# Tuning a nanobody against a DUF1330 protein

The target is a bacterial DUF1330 domain-containing protein, or possibly one domain of it. Its site is a mostly helical surface with hydrophobic and polar side chains.

Target sequence: MTAYISITREKTRDPELFEEYKSKVRSTLAAYGAVILANQGRHDVLEGAPTEGVVLLKFSTYDDALAWYHSEAYQSVSVPRLQGSDHRYVIFDGMDGS

Starting nanobody: QVQLVESGGGLVQAGDSLTLSCAASGRTDSIKAMGWFRQHPGKEREFVASIIWSYGYTYYADSVKGRFTISRDDVKNMVYLQMNSLKPEDTAVYYCAARETLSIHPFARFYDYWGQGTQVTVSS

Predicted complex (target, then binder):
Amino acid sequence: MTAYISITREKTRDPELFEEYKSKVRSTLAAYGAVILANQGRHDVLEGAPTEGVVLLKFSTYDDALAWYHSEAYQSVSVPRLQGSDHRYVIFDGMDGS
Amino acid sequence: QVQLVESGGGLVQAGDSLTLSCAASGRTDSIKAMGWFRQHPGKEREFVASIIWSYGYTYYADSVKGRFTISRDDVKNMVYLQMNSLKPEDTAVYYCAARETLSIHPFARFYDYWGQGTQVTVSS
Repeated sequence: MTAYISITREKTRDPELFEEYKSKVRSTLAAYGAVILANQGRHDVLEGAPTEGVVLLKFSTYDDALAWYHSEAYQSVSVPRLQGSDHRYVIFDGMDGS
Repeated sequence: QVQLVESGGGLVQAGDSLTLSCAASGRTDSIKAMGWFRQHPGKEREFVASIIWSYGYTYYADSVKGRFTISRDDVKNMVYLQMNSLKPEDTAVYYCAARETLSIHPFARFYDYWGQGTQVTVSS
């Protein structure tokens, strides 16, 4: 079943640390068949707390999404992101036949 | 409520091996990830290794990769840290930690439960 990870950037405390993360993260995705459906484009918050940016990733399976998130490659490049910014990551199933 | 108890610490020589154990009790079904941190004298706790309980994904600090191995026994609710090729700089108090969220993070602020620590001392 197709799966997704939605990512909202809630606060950037250190833009240089976040940019370091951004420069490295894309190379971690290909081995897991990830497709970037949205990447920090135009957005508007219609309800709820402010959000500075939105990313949407698609994976062939929920297990592929988990494997990517917990991979050594991704975890290593994510250290500056965790130090310099706050995000909300949610993994979820898509619908059958998608 | 979850209680974590570490064991297996001690005094060893550089180059030796040691296995730390962590027993989890209480509401252990709420635990999603477990890990090890260590604290050198006068320093903050630093990440050593972590494991996702249900999926077995692991992550290691660069300073211990290739020398340390984290593993679990979900029947006994145990987590182990096998430490090989120990160096004097590995001397620290080692803490077991656990969290209820399905993720590995290398920062102490993300862990919900902590053990009391076990001393590891590596002499030259």

Every structure and binding effect here is computed, not measured. Residues are numbered sequentially along each chain, not by an antibody scheme. Each mutant is built on, and compared with, the best design so far, called the template.

## Mutant 1

What do I52L in CDR2 and H105F in CDR3 do together?

Result: The modelled interaction gets weaker. In the template, Ile52 packs against target His70 and His105 against target Leu82. Phenylalanine might seem a good partner for leucine, but the mutant has no reliable pose, and the edits' effects cannot be separated.

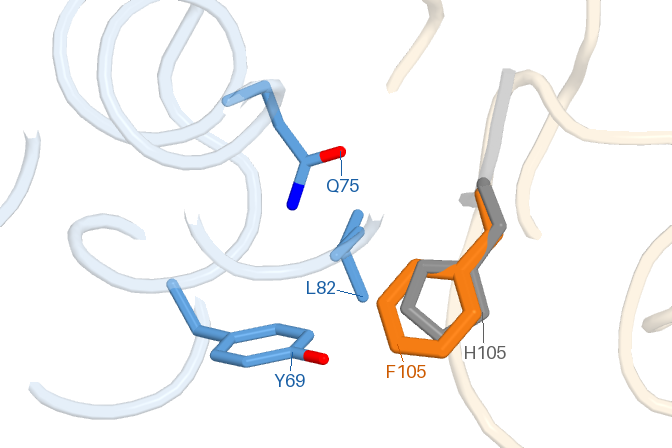
H105F near target Tyr69, Gln75 and Leu82, with the old side chain gray, the new one orange and target residues blue. Throughout, dashed lines are the polar contacts of just the one model drawn; a bond that most other predictions lack is treated as absent in the text.

## Mutant 2

How does Y57N in CDR2 affect binding?

Result: It is predicted to weaken binding. Tyr57 lies against target Leu66, Ala67 and His70, whereas the mutant cannot be placed with confidence. Small, polar asparagine probably cannot cover the patch that the ring spans.

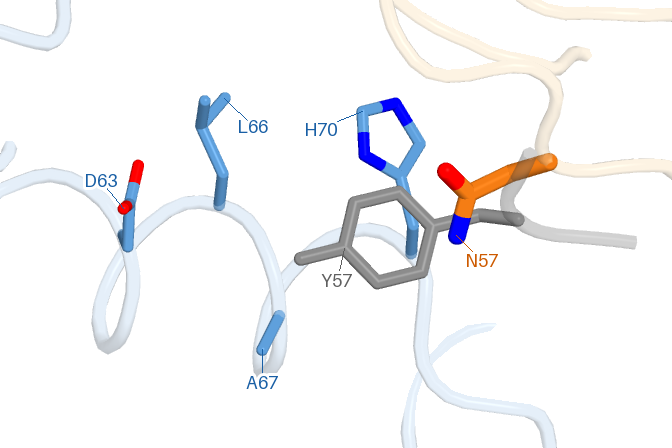
Y57N near target Leu66, Ala67 and His70.

## Mutant 3

What follows from I104Y in CDR3?

Result: Predicted binding weakens. Ile104 rests on target His70, and with tyrosine no dependable pose emerges. The larger ring may not fit there.

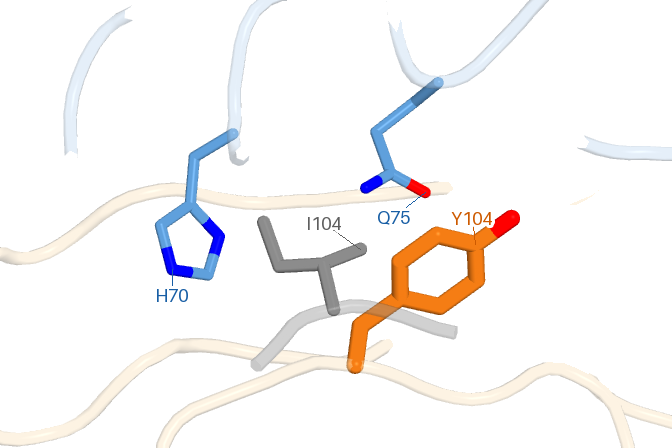
I104Y near target His70 and Gln75.

## Mutant 4

What about Y59K in CDR2 with L102G in CDR3?

Result: The pair is predicted to weaken binding. Tyr59 packs against target Gln75, while Leu102 grazes target Leu66 and His70. The mutant's placement is uncertain; losing the ring or loosening the loop with glycine could each be responsible.

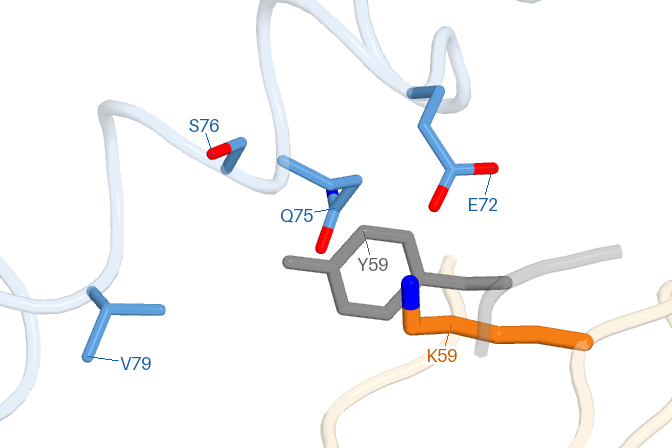
Y59K near target Glu72, Gln75 and Val79.

## Mutant 5

How do Y55L in CDR2 and S103T in CDR3 fare?

Result: The modelled interaction weakens. Tyr55 contacts target Leu66, and Ser103 contacts target Tyr69. One edit removes a ring and the other adds a methyl branch, but without a trustworthy pose neither can be singled out.

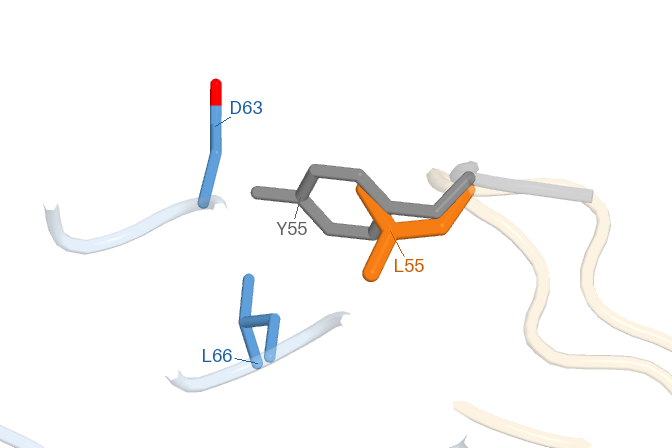
Y55L near target Asp63 and Leu66.

## Mutant 6

What happens when I52L is paired with I104A?

Result: Predicted binding is essentially unchanged. Leu52 keeps the packing on target His70, which the shorter Ala104 only brushes. Binder Tyr59 gains a hydrogen bond to that histidine and binder His105 now meets target Tyr69, perhaps compensating. The template stays, though leucine's acceptance here casts suspicion on H105F in mutant 1.

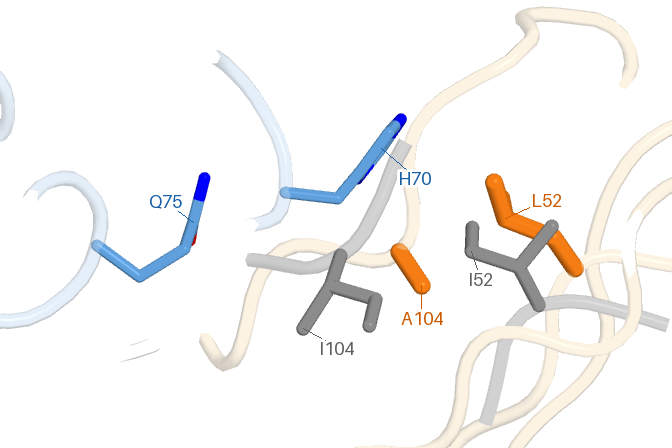
I52L and I104A near target His70 and Gln75.

## Mutant 7

What is the effect of Y57M with S103W?

Result: Binding is expected to weaken. Flexible methionine replaces the ring lying on target Leu66, Ala67 and His70, and bulky tryptophan replaces the serine against target Tyr69. Either could disturb the fit, and the model finds no convincing arrangement.

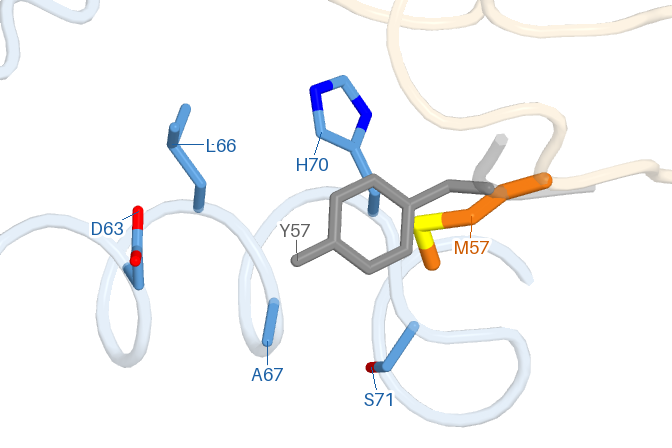
Y57M near target Leu66, Ala67 and His70.

## Mutant 8

How does CDR3 respond to S103R and I104S?

Result: The modelled interaction gets weaker. A long, charged side chain replaces the serine on target Tyr69, and a polar one replaces the isoleucine on target His70. Crowding or lost hydrophobic contact may matter, but the pose is too uncertain to tell.

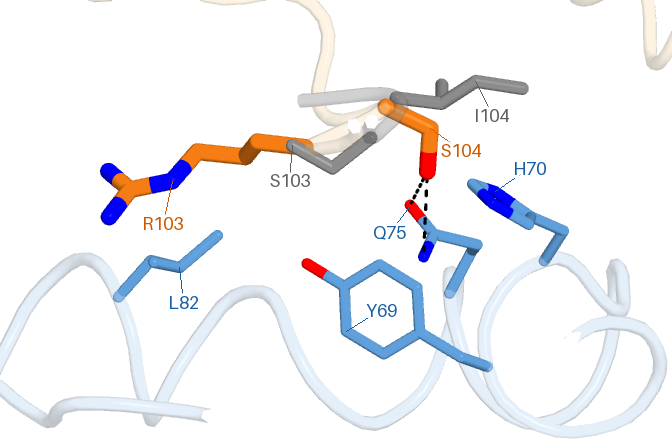
S103R and I104S near target Tyr69, His70 and Gln75.

## Mutant 9

What do L102K and S103G do?

Result: They are predicted to weaken binding, and leave no reliable pose. Lysine puts a charge where leucine skims target Leu66 and His70, while glycine removes the side chain touching target Tyr69. Glycine's flexibility may also unsettle the loop.

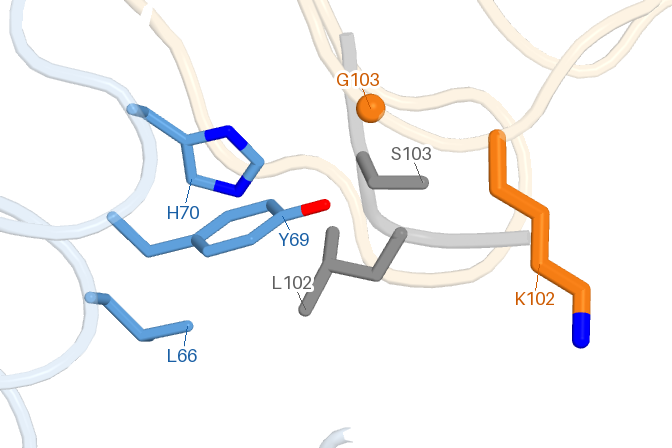
L102K and S103G near target Leu66, Tyr69 and His70.

## Mutant 10

And L102E with S103R?

Result: Computed binding is weaker. The binder now carries charges where it approached target Leu66, Tyr69 and His70, and it cannot be docked confidently. Both charge signs at binder position 102 have accompanied losses, though always with an edit at 103.

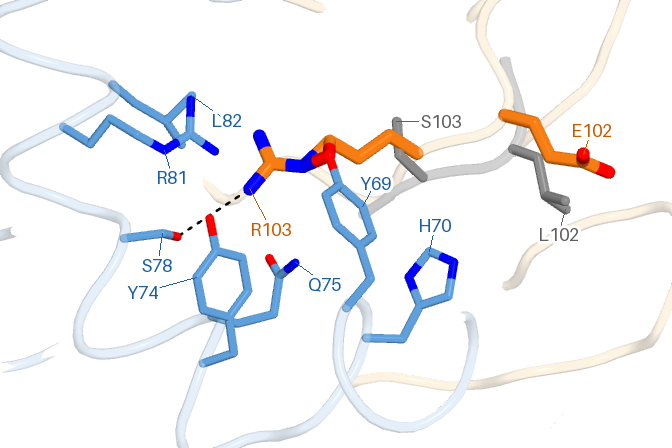
L102E and S103R near target Tyr69, His70 and Gln75.

## Mutant 11

What comes of Y57N with F107V in CDR3?

Result: The modelled interaction weakens, with no credible pose. Phe107 packs against target Leu82 and Gln83, and valine has less reach. Since Y57N alone already lowers predicted binding, this says little about F107V.

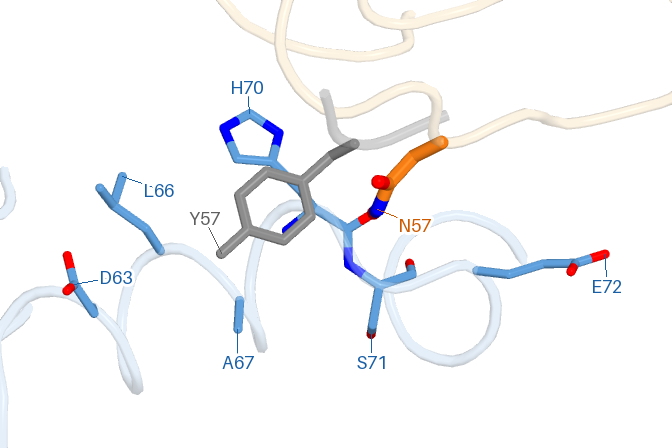
Y57N near target Leu66, Ala67 and His70.

## Mutant 12

What does Y59R do?

Result: It is predicted to strengthen binding, and this mutant becomes the template. Tyr59 only packed against target Gln75; Arg59 keeps that packing and hydrogen-bonds to the glutamine's side chain and backbone. These bonds plausibly outweigh binder Ile104's lost packing on target His70. Arginine's guanidinium offers more hydrogen-bonding geometries than lysine's amine, although L102G clouds the comparison with mutant 4.

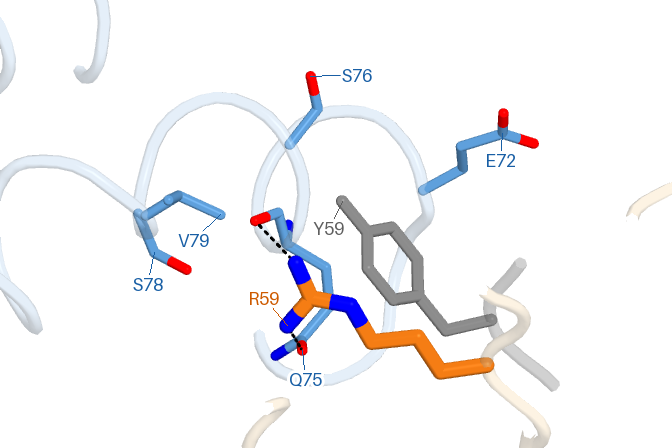
Y59R near target Glu72, Gln75 and Val79.

## Mutant 13

How do I52T and L102R affect the template?

Result: The modelled interaction gets much weaker. In this template, Ile52 packs on target His70 and Leu102 on target Leu66. The mutant has no dependable pose. A charge against leucine is a plausible cause, but the edits are not isolated.

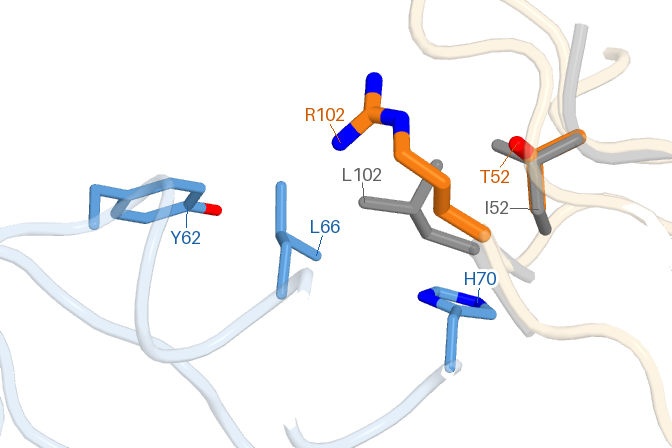
I52T and L102R near target Tyr62, Leu66 and His70.

## Mutant 14

What does R109K in CDR3 change?

Result: Predicted binding holds about steady, so the template is kept. Arg109 hydrogen-bonds to the backbone of target Leu82 and sits near the like-charged target Arg13. Lysine loses the bond and retains the charge, suggesting that the bond contributes little.

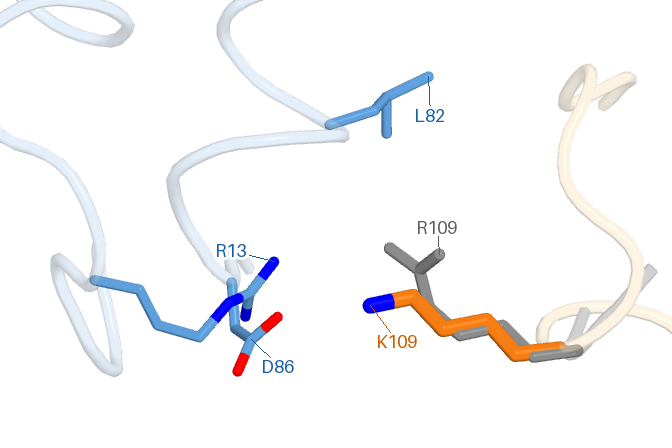
R109K near target Arg13, Leu82 and Asp86.

## Mutant 15

What results from Y57L with T101R in CDR3?

Result: Binding is predicted to weaken sharply, and the pose becomes unreliable. Thr101 has no steady target contact, whereas Tyr57 covers target Leu66, Ala67 and His70. Losing that ring is the likelier cause, in line with earlier mutants, though the arginine may contribute.

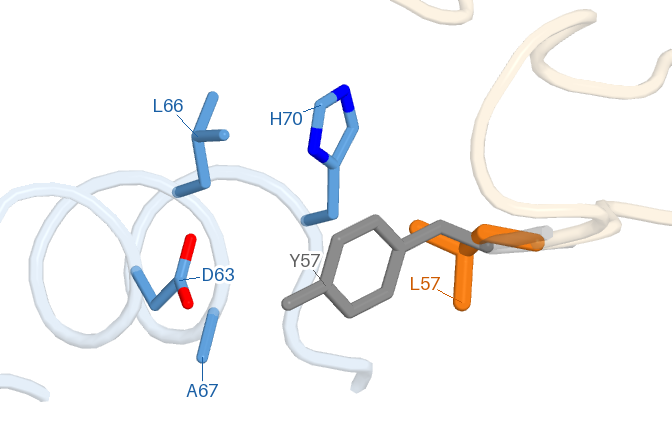
Y57L near target Leu66, Ala67 and His70.

## Mutant 16

How does W53L in CDR2 fare?

Result: The modelled interaction gets stronger, making this the new template. Neither Trp53 nor Leu53 touches the target consistently, so contacts do not explain the gain. An effect on loop shape is possible.

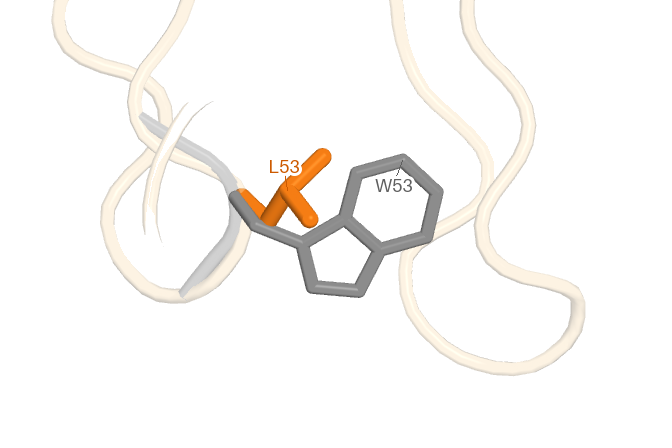
W53L, with no target residue close enough to draw.

## Mutant 17

What do I52T and I104L do together?

Result: They are predicted to strengthen binding, and both are carried forward. Thr52 preserves isoleucine's packing on target His70. Ile104 only grazed target His70 and Gln75, but Leu104 packs against the histidine, perhaps because its branch lies farther from the backbone. Neither edit can take sole credit, but threonine's acceptance points toward L102R as the problem in mutant 13.

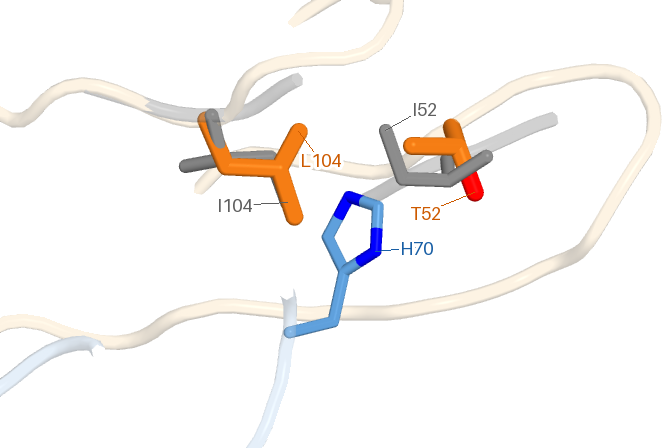
I52T and I104L near target His70.

## The final design

Mutant 17 is the best overall, carrying I52T, W53L, Y59R and I104L. Its predicted binding is far stronger than the starting nanobody's, with moderate confidence in the interface.

Final sequence: QVQLVESGGGLVQAGDSLTLSCAASGRTDSIKAMGWFRQHPGKEREFVASITLSYGYTRYADSVKGRFTISRDDVKNMVYLQMNSLKPEDTAVYYCAARETLSLHPFARFYDYWGQGTQVTVSS

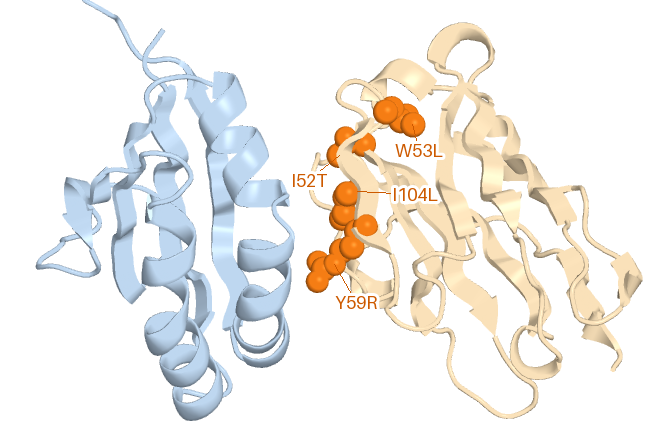
The final complex, with the target pale blue, the binder pale orange and side chains that differ from the start as orange spheres.

## What this target wants

The predictions favor close packing around target His70. Binder Tyr57 spans Leu66, Ala67 and His70, and in the final model also hydrogen-bonds to the Ala67 backbone; every mutant replacing it is predicted to bind more weakly. Binder positions 52 and 104 suit moderate-sized side chains, with threonine and leucine the best pair tried. Leu102 adds a backbone hydrogen bond to the same histidine.

Target Gln75 favors a long hydrogen-bond donor, binder Arg59, and target Glu72 forms a salt bridge with framework Lys65. Binder Tyr55 covers target Leu66, Ser103 meets Tyr69, His105 meets Leu82, and Phe107 lies across Val79, Leu82 and Gln83. These are worth keeping, though none was edited alone. Away from the contacts, leucine is favored over tryptophan at binder position 53, while 109 accepts arginine or lysine.

The models argue against removing the binder's ring at 57 or adding tyrosine at 104. More tentatively, because the evidence comes from paired edits, they also discourage charge or glycine at 102 and replacing Ser103.